The target is A3H66_02195, a protein of the UPF0102 family from the Patescibacteria group. Its binding site consists mainly of strands and loops, with an edge available for backbone pairing, a hydrophobic patch beside it, and clusters of acidic and basic side chains.

Target sequence: MSHNQAIGEFGEKLAKNYLIKQGYKIVDLNIKLSHQELDIVARKNGLTVFIEVKTRISQIYGPAEEAFALAKSNRFKRGIEMFIKNNKISADDIRADLIAVDINRLKKTAKIKHFKDIL

The starting design is a 73-residue minibinder: MTAFEMFLRLYEELEEEFGELPPIEVLKRVFDKILARHGGDVEAAAAVFRRRRVGLMDLPDDPEVTVPLRPRQ

The predicted pose of the binder on its target:
């Protein structure tokens, strides 16, 4: 497992634990749908929420603008469309979110920022 | 009833039920997305919006938390 893969998997674990503490029920993790991938699928308040996780090791949190651009990629949108079709979920009952995880190795902490309804 | 008039009615219903609401422009964006998905059918969009109302209260909060790095949980 590469260094970048391990960092990404760790960030996704932190995001998952954060979501559980915020009252989300985790439905699926790291779903591969043909050429698309979904990081986290969760439920809260009658919604199915699709969460893209972006993890970095930084002394300074990167700009939210860059994170939003990546989360709005056509692959994320197509993965959502495939998931809801395959599971017969109404497009009316979903939300797409971004979680940015910024790991600070010096402080031994992670900053988690949750951007809701990004699409 | 126009889509705008319906949205204002829905907003008043939310305000009465929940008090403090997400920013009106956030709620309007959600309503407009639903309306577009339903081909401009105002009554259909309103039904969806009402069904989702509790989840709408989740929207104003873009939380930021700091957690310690931990061994596996």
């Amino acid at each position: 497992m590469s260094h970048n893969q391990a960092i990404g998997e760790f960030g996704e674990k932190l995001a998952k634990n954060y979501l559980i503490k915020q009252g989300y029920k985790i439905v699926d993790l790291n779903i591969k749908l043909s050429h698309q991938e979904l990081d986290i699928v969760a439920r809260k308040n009658g919604l199915t929420v699709f969460i893209e996780v972006k993890t970095r090791i930084s002394q300074i949190y990167g700009p939210a603008e860059e994170a939003f651009a990546l989360a709005k990629s056509n692959r994320f949108k197509r993965g959502i469309e495939m998931f809801i079709k395959n599971n017969k979920i109404s497009a009316d009952d979903i939300r797409a979110d971004l979680i940015a995880v910024d790991i600070n190795r010096l402080k031994k902490t992670a900053k988690i920022k949750h951007f809701k309804d990004i699409l | 009833m126009t889509a705008f008039e319906m949205f204002l009615r829905l907003y008043e219903e939310l305000e009465e039920e929940f008090g403090e609401l997400p920013p009106i422009e956030v709620l309007k964006r959600v309503f407009d997305k639903i309306l577009a998905r339903h081909g401009g059918d105002v009554e259909a969009a309103a039904a969806v919006f009402r069904r989702r109302r509790v989840g709408l209260m989740d929207l104003p909060d873009d939380p930021e938390v700091t957690v310690p790095l931990r061994p596996r949980q």

The binder meets the target through its second and third helices and a tail containing a short strand. All structures and outcomes here are computed rather than measured, with each effect obtained by comparing how predicted interfaces are rated. Each mutant is built on, and compared with, the best design so far, called the working design. Swaps always refer to binder residues.

## Mutant 1: position 55

The swap p.Gly55Ser replaces a glycine in helix 3 that only grazes target Asn45. Computed binding goes up sharply, and this becomes the working design. The serine rests against target Leu47, probably filling space that glycine leaves empty. The following loop also adjusts, with binder Asp62 gaining hydrogen bonds to target Tyr18 and Lys113, and binder Pro63 leaving target His114.

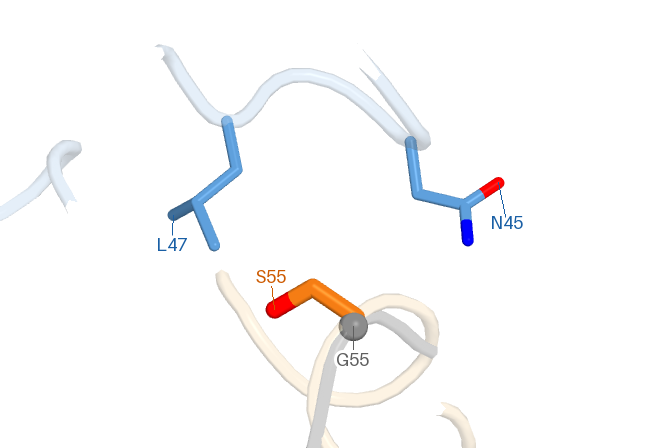
The p.Gly55Ser swap beside target Asn45 and Leu47, with the old side chain gray, the new one orange and target residues blue. Only one of the repeated predictions is pictured each time, with dashes for its possible hydrogen bonds; the text follows the consensus of the predictions, so the two can differ.

## Mutant 2: positions 37 and 51

In p.Arg37Glu + p.Arg51Ala, the first arginine lies against target Ala91 and forms a salt bridge with target Asp92, while the second pairs with target Asp93. Computed binding falls steeply. No reliable pose emerges, so new contacts cannot be assigned. Removing positive charges and adding a carboxylate plausibly makes this face repel the target's acidic loop.

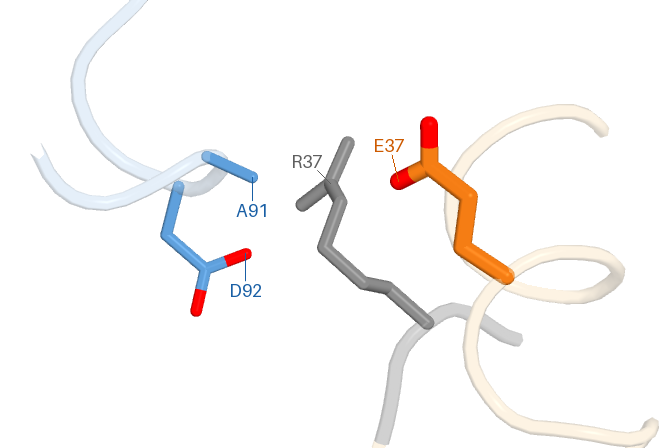
The p.Arg37Glu swap with target Ala91 and Asp92.

## Mutant 3: position 59

At the end of helix 3, p.Leu59Val shortens a side chain in marginal contact with target Arg95, Lys116 and Asp117. Computed binding goes down. Of these, valine brushes only Lys116; elsewhere, binder Lys33 gains a backbone contact on the target and binder Arg37 stops packing against target Asp92. Valine's shorter reach and poorer fit to helices may both contribute.

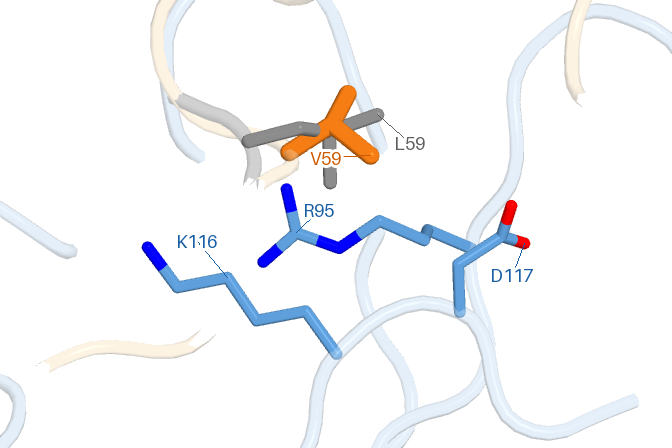
Target Arg95, Lys116 and Asp117 around p.Leu59Val.

## Mutant 4: positions 33 and 38

The pair p.Lys33Arg + p.His38Lys alters helix 2. The lysine forms a salt bridge with target Asp117 and a hydrogen bond to the backbone of target Leu119, while the histidine hydrogen-bonds to and lies against target Asp92. The result is a large drop in computed binding. Arg33 keeps the lysine's partners, and Lys38 makes a salt bridge with target Asp92. These reasonable contacts do not explain the drop, although binder Asp61 and Asp62 lose hydrogen bonds elsewhere.

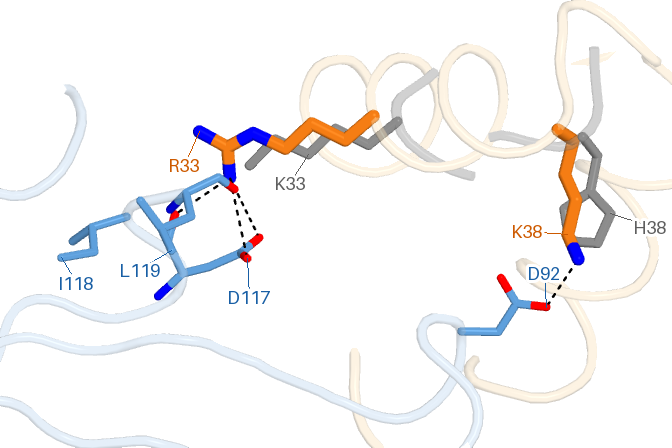
The swaps p.Lys33Arg + p.His38Lys with target Asp92, Asp117, Ile118 and Leu119.

## Mutant 5: position 58

The aspartate replaced in p.Asp58Ala projects from helix 3, hydrogen-bonding to target Tyr24 and forming salt bridges with target Lys44, Arg95 and Lys116. Computed binding goes far down. Alanine retains only the main-chain hydrogen bond to target Lys116. Since other contacts stay unchanged, the likely cause is the missing carboxylate in this basic cluster.

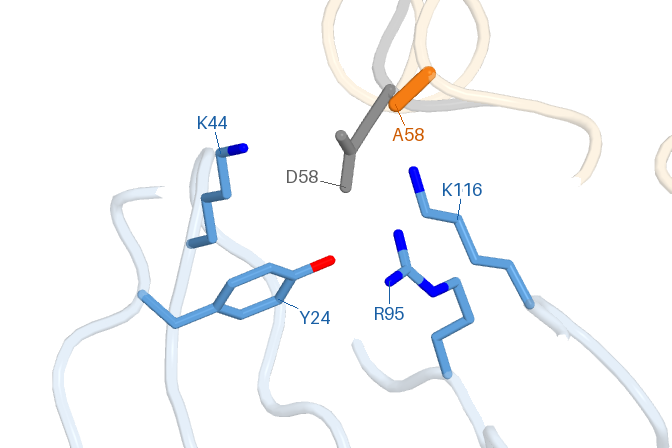
The p.Asp58Ala swap among target Tyr24, Lys44, Arg95 and Lys116.

## Mutant 6: position 48

With p.Val48Ile, a helix 3 residue resting on target Asp92 grows by one carbon. Computed binding holds about level, and the working design keeps valine. Isoleucine makes the same contact, so the extra carbon apparently fits without adding anything.

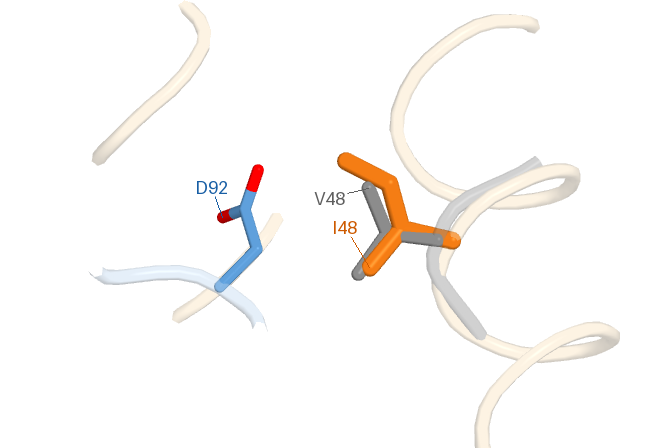
The p.Val48Ile swap next to target Asp92.

## Mutant 7: position 61

The loop swap p.Asp61Asn neutralizes a residue that touches target Phe115 and hydrogen-bonds to the backbone of target Lys116. There is little change in computed binding, and the swap is not kept. Asparagine loses the packing but preserves the hydrogen bond, suggesting that a small polar group suffices here.

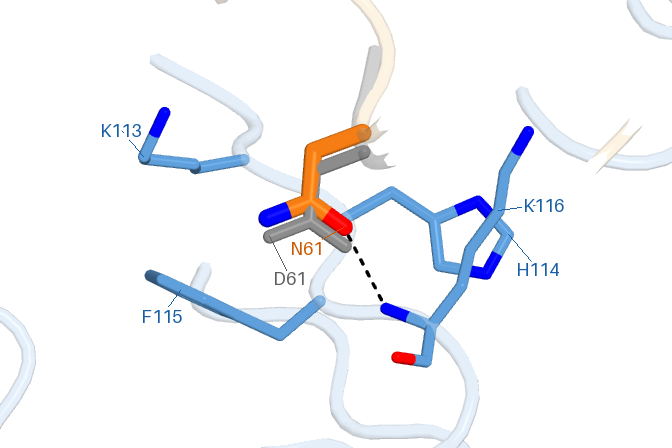
The p.Asp61Asn swap alongside target Lys113 to Lys116.

## Mutant 8: positions 33 and 48

In p.Lys33Arg + p.Val48Tyr, the outgoing lysine engages target Asp117 and Leu119, and the valine touches target Asp92. Computed binding declines. Arg33 keeps the salt bridge but loses the bond to target Leu119. Tyr48 hydrogen-bonds to the backbone of target Asp92, while binder Arg52 loses its own bond there. Either swap could be responsible, though arginine at 33 is shared with mutant 4.

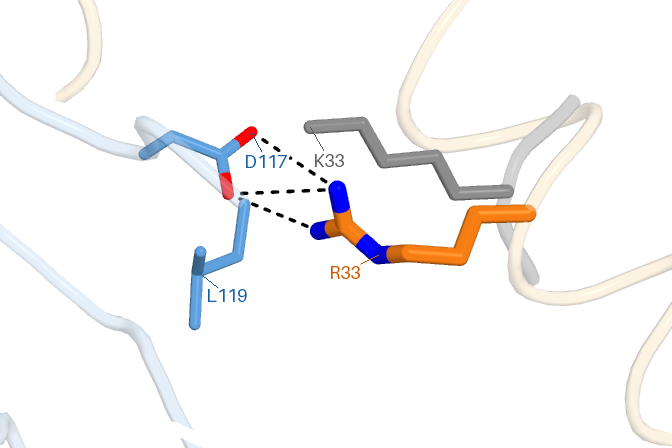
The p.Lys33Arg swap with target Asp117 and Leu119.

## Mutant 9: position 73

The swap p.Gln73Arg changes the binder's C-terminal residue, which has no stable contact with the target. Computed binding stays much the same, so glutamine remains. Arginine finds no partner either, as might be expected at a loose chain end.

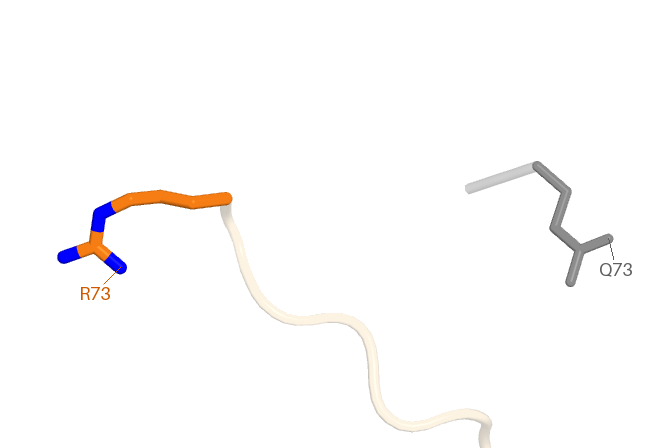
The p.Gln73Arg swap, with the old binder overlaid on the new pose and no target residue near enough to draw.

## Mutant 10: positions 11 and 26

Neither residue replaced in p.Tyr11Arg + p.Val26Arg, in helices 1 and 2 respectively, contacts the target consistently. Computed binding goes up, and both swaps enter the working design. Arg11 has no steady partner, but Arg26 reaches the backbone of target Lys116, and binder Arg29 gains a salt bridge and hydrogen bond with target Asp117. The gain may arise from this extended polar network, although neither swap is tested alone.

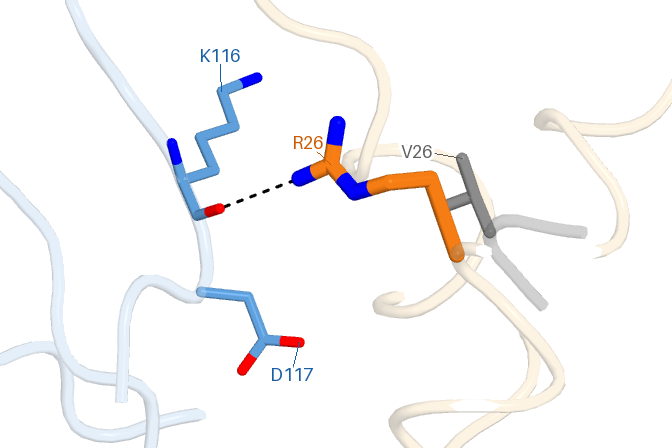
Target Lys116 and Asp117 beside p.Val26Arg.

## Mutant 11: positions 48 and 55

The combination p.Val48Asn + p.Ser55Leu replaces helix 3 residues that sit against target Asp92 and Leu47, respectively. A steep fall in computed binding follows. Asn48 adds a hydrogen bond to target Asp92, which loses its packing with binder His38, and Leu55 touches target Asn45 and Leu47. Leucine may be too bulky, or asparagine may disturb its neighbors; the contacts do not settle the matter.

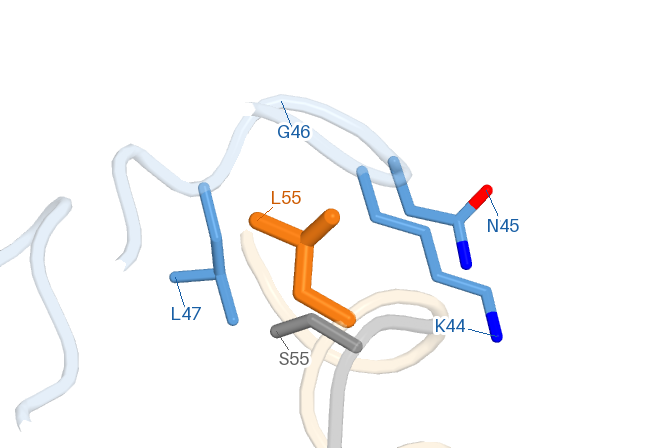
The p.Ser55Leu swap against target Lys44 to Leu47.

## Mutant 12: position 33

The swap p.Lys33Trp puts an aromatic side chain in place of the lysine linking target Asp117 and Leu119. Computed binding goes down by a wide margin. Tryptophan loses both interactions and merely skims target Ala91. The target's acidic C-terminal end appears to favor a flexible, positively charged donor.

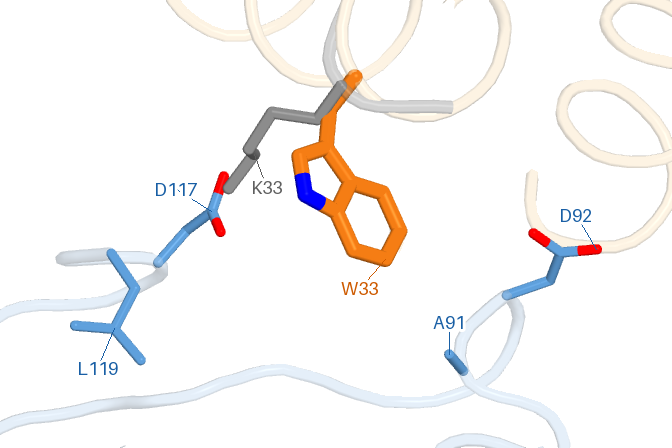
The p.Lys33Trp swap with target Ala91, Asp92, Asp117 and Leu119.

## Mutant 13: position 61

In p.Asp61Tyr, the outgoing loop residue hydrogen-bonds to the backbone of target Lys116. Computed binding decreases. Tyrosine leans on target Phe115 but gives up that bond, and binder Asp62 loses its bond to target Lys113. Unlike asparagine, the large ring seems to disturb the loop's polar contacts.

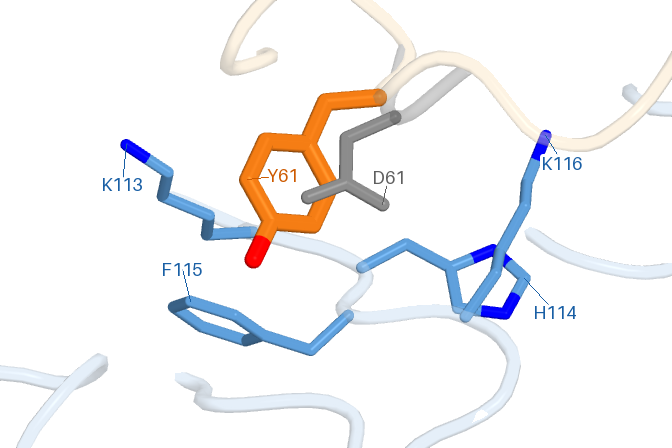
Target Lys113 to Lys116 alongside p.Asp61Tyr.

## Mutant 14: position 50

The swap p.Arg50Glu reverses a charge in helix 3 at a position with no lasting target contact. Computed binding is essentially unmoved, and arginine stays. Glutamate also makes no contact, suggesting that charge matters little at this spot.

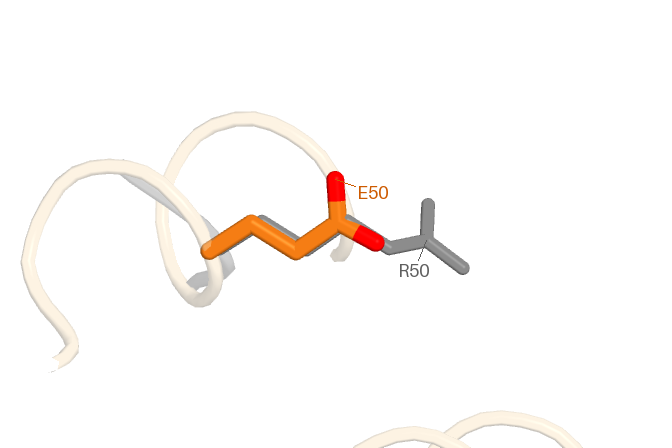
The p.Arg50Glu swap, with no target residue close enough to show.

## Mutant 15: position 65

On the binder's strand, p.Val65Leu replaces a valine that packs against target Tyr18 and Ile112 and pairs with the latter's backbone. Computed binding is similar, and the swap is set aside. Leucine loses the packing with target Ile112 but keeps the other interactions, which apparently suffice.

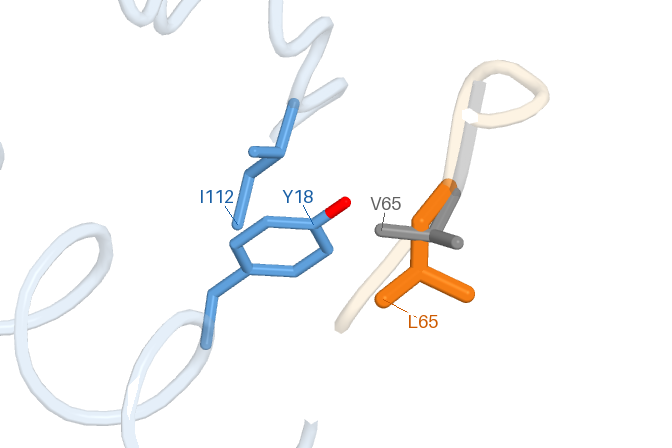
The p.Val65Leu swap with target Tyr18 and Ile112.

## Mutant 16: position 60

Just after helix 3, p.Pro60Arg replaces a proline whose backbone hydrogen-bonds to target Lys116. Computed binding rises, making this the working design. Arginine itself has no stable target contact. Instead, binder Asp61 takes over a salt bridge to target Lys116 from binder Asp62, which now rests on target His114, and some loop hydrogen bonds disappear. The benefit is probably indirect, with proline's removal letting the loop settle differently.

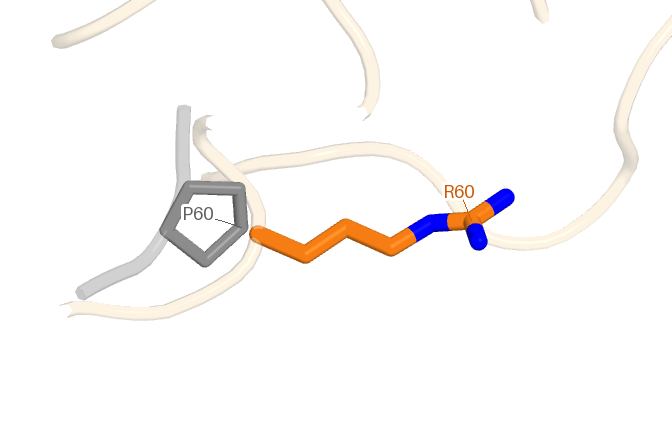
The p.Pro60Arg swap, with no target residue within drawing range.

## Mutant 17: positions 37 and 55

The pair p.Arg37Glu + p.Ser55Arg changes the arginine contacting target Ala91 and Asp92 and the serine touching target Leu47. Computed binding goes down. Glu37 keeps only the Ala91 contact. Arg55 bonds to the target backbone at Asn45 and Gly46 and pairs with target Asp93, while binder Arg51 loses that salt bridge. Repulsion at 37 and rearrangement around 55 are both plausible costs.

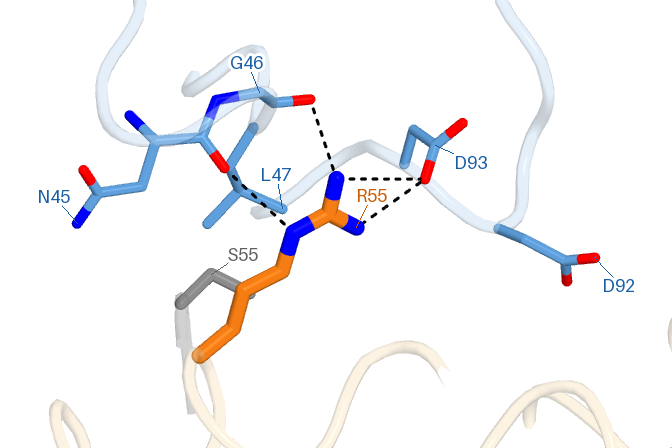
The p.Ser55Arg swap among target Asn45, Gly46, Leu47, Asp92 and Asp93.

## Mutant 18: positions 48 and 67

In p.Val48Asn + p.Val67Ile, the first valine touches target Asp92; the second, on the strand, pairs with the backbone of target Ala110 and packs against target Ile112. Computed binding comes out lower. Asn48 again hydrogen-bonds to target Asp92, and Ile67 keeps valine's contacts. Losses elsewhere may matter more, including those between binder Arg51 and target Asp93 and between binder Leu69 and target Ile103.

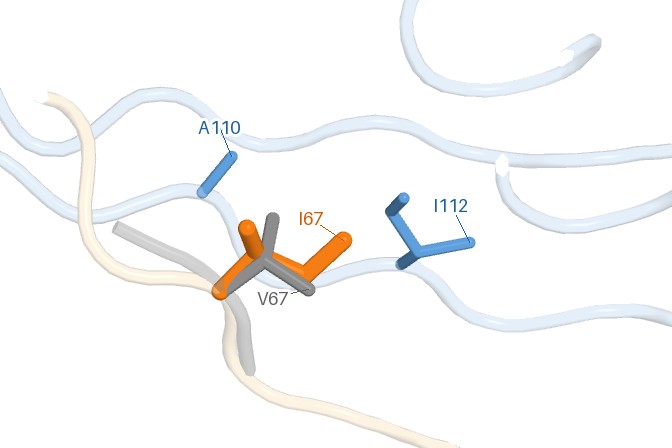
The p.Val67Ile swap with target Ala110 and Ile112.

## Mutant 19: positions 37 and 67

The swaps p.Arg37Met + p.Val67Ala replace the arginine paired with target Asp92 and the valine lying on target Ile112. Computed binding barely shifts, and neither is adopted. Both those contacts vanish, but Met37 still touches target Ala91 and Ala67 keeps its backbone pairing. The lost interactions thus seem dispensable, so any cost of glutamate at 37 may reflect its negative charge.

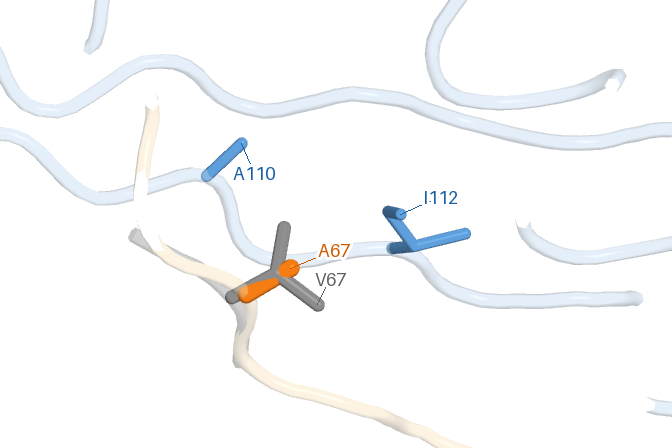
Target Ala110 and Ile112 beside p.Val67Ala.

## The resulting design

The best design carries p.Tyr11Arg + p.Val26Arg + p.Gly55Ser + p.Pro60Arg, and its computed binding is far above that of the start.

Final sequence: MTAFEMFLRLREELEEEFGELPPIERLKRVFDKILARHGGDVEAAAAVFRRRRVSLMDLRDDPEVTVPLRPRQ

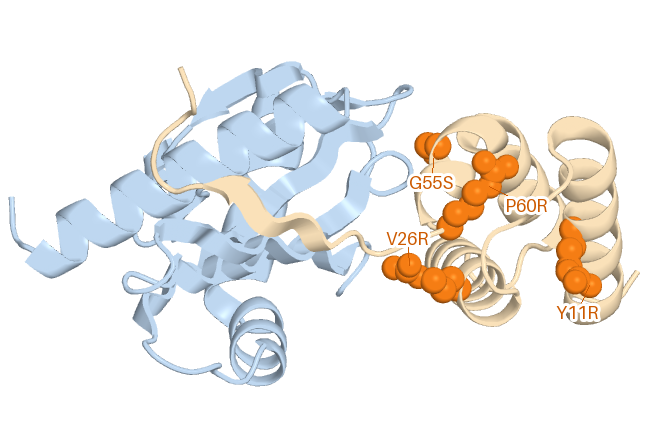
The whole final complex, with the target pale blue, the binder pale orange and side chains that differ from the start as orange spheres.

## What the target wants from a binder

The predictions favor charges matched to each part of the site. The clearest cases are binder Asp58, facing target Lys44, Arg95 and Lys116, and binder Lys33, facing target Asp117 and Leu119. Binder Arg26 and Arg29 extend this network, while His38, Arg51 and Arg52 meet the target's Asp92 and Asp93, though their individual contributions are not isolated.

Serine is strongly favored over glycine at binder position 55, arginine over proline at 60, and a small polar residue suits 61. The binder's strand pairs with target Ala110 and Ile112 and tolerates some side-chain variation, with binder Leu69, never varied, covering the hydrophobic patch at target Phe10 and Ile103. Valine or isoleucine serves at binder position 48.

In the binder, the predictions argue against alanine at 58, tryptophan at 33, valine at 59 and tyrosine at 61. Paired swaps also cast doubt on arginine at 33, glutamate at 37, lysine at 38, asparagine or tyrosine at 48, alanine at 51 and large residues at 55. Several of these make new contacts while computed binding goes down, so a swap is best judged together with its effect on neighboring interactions.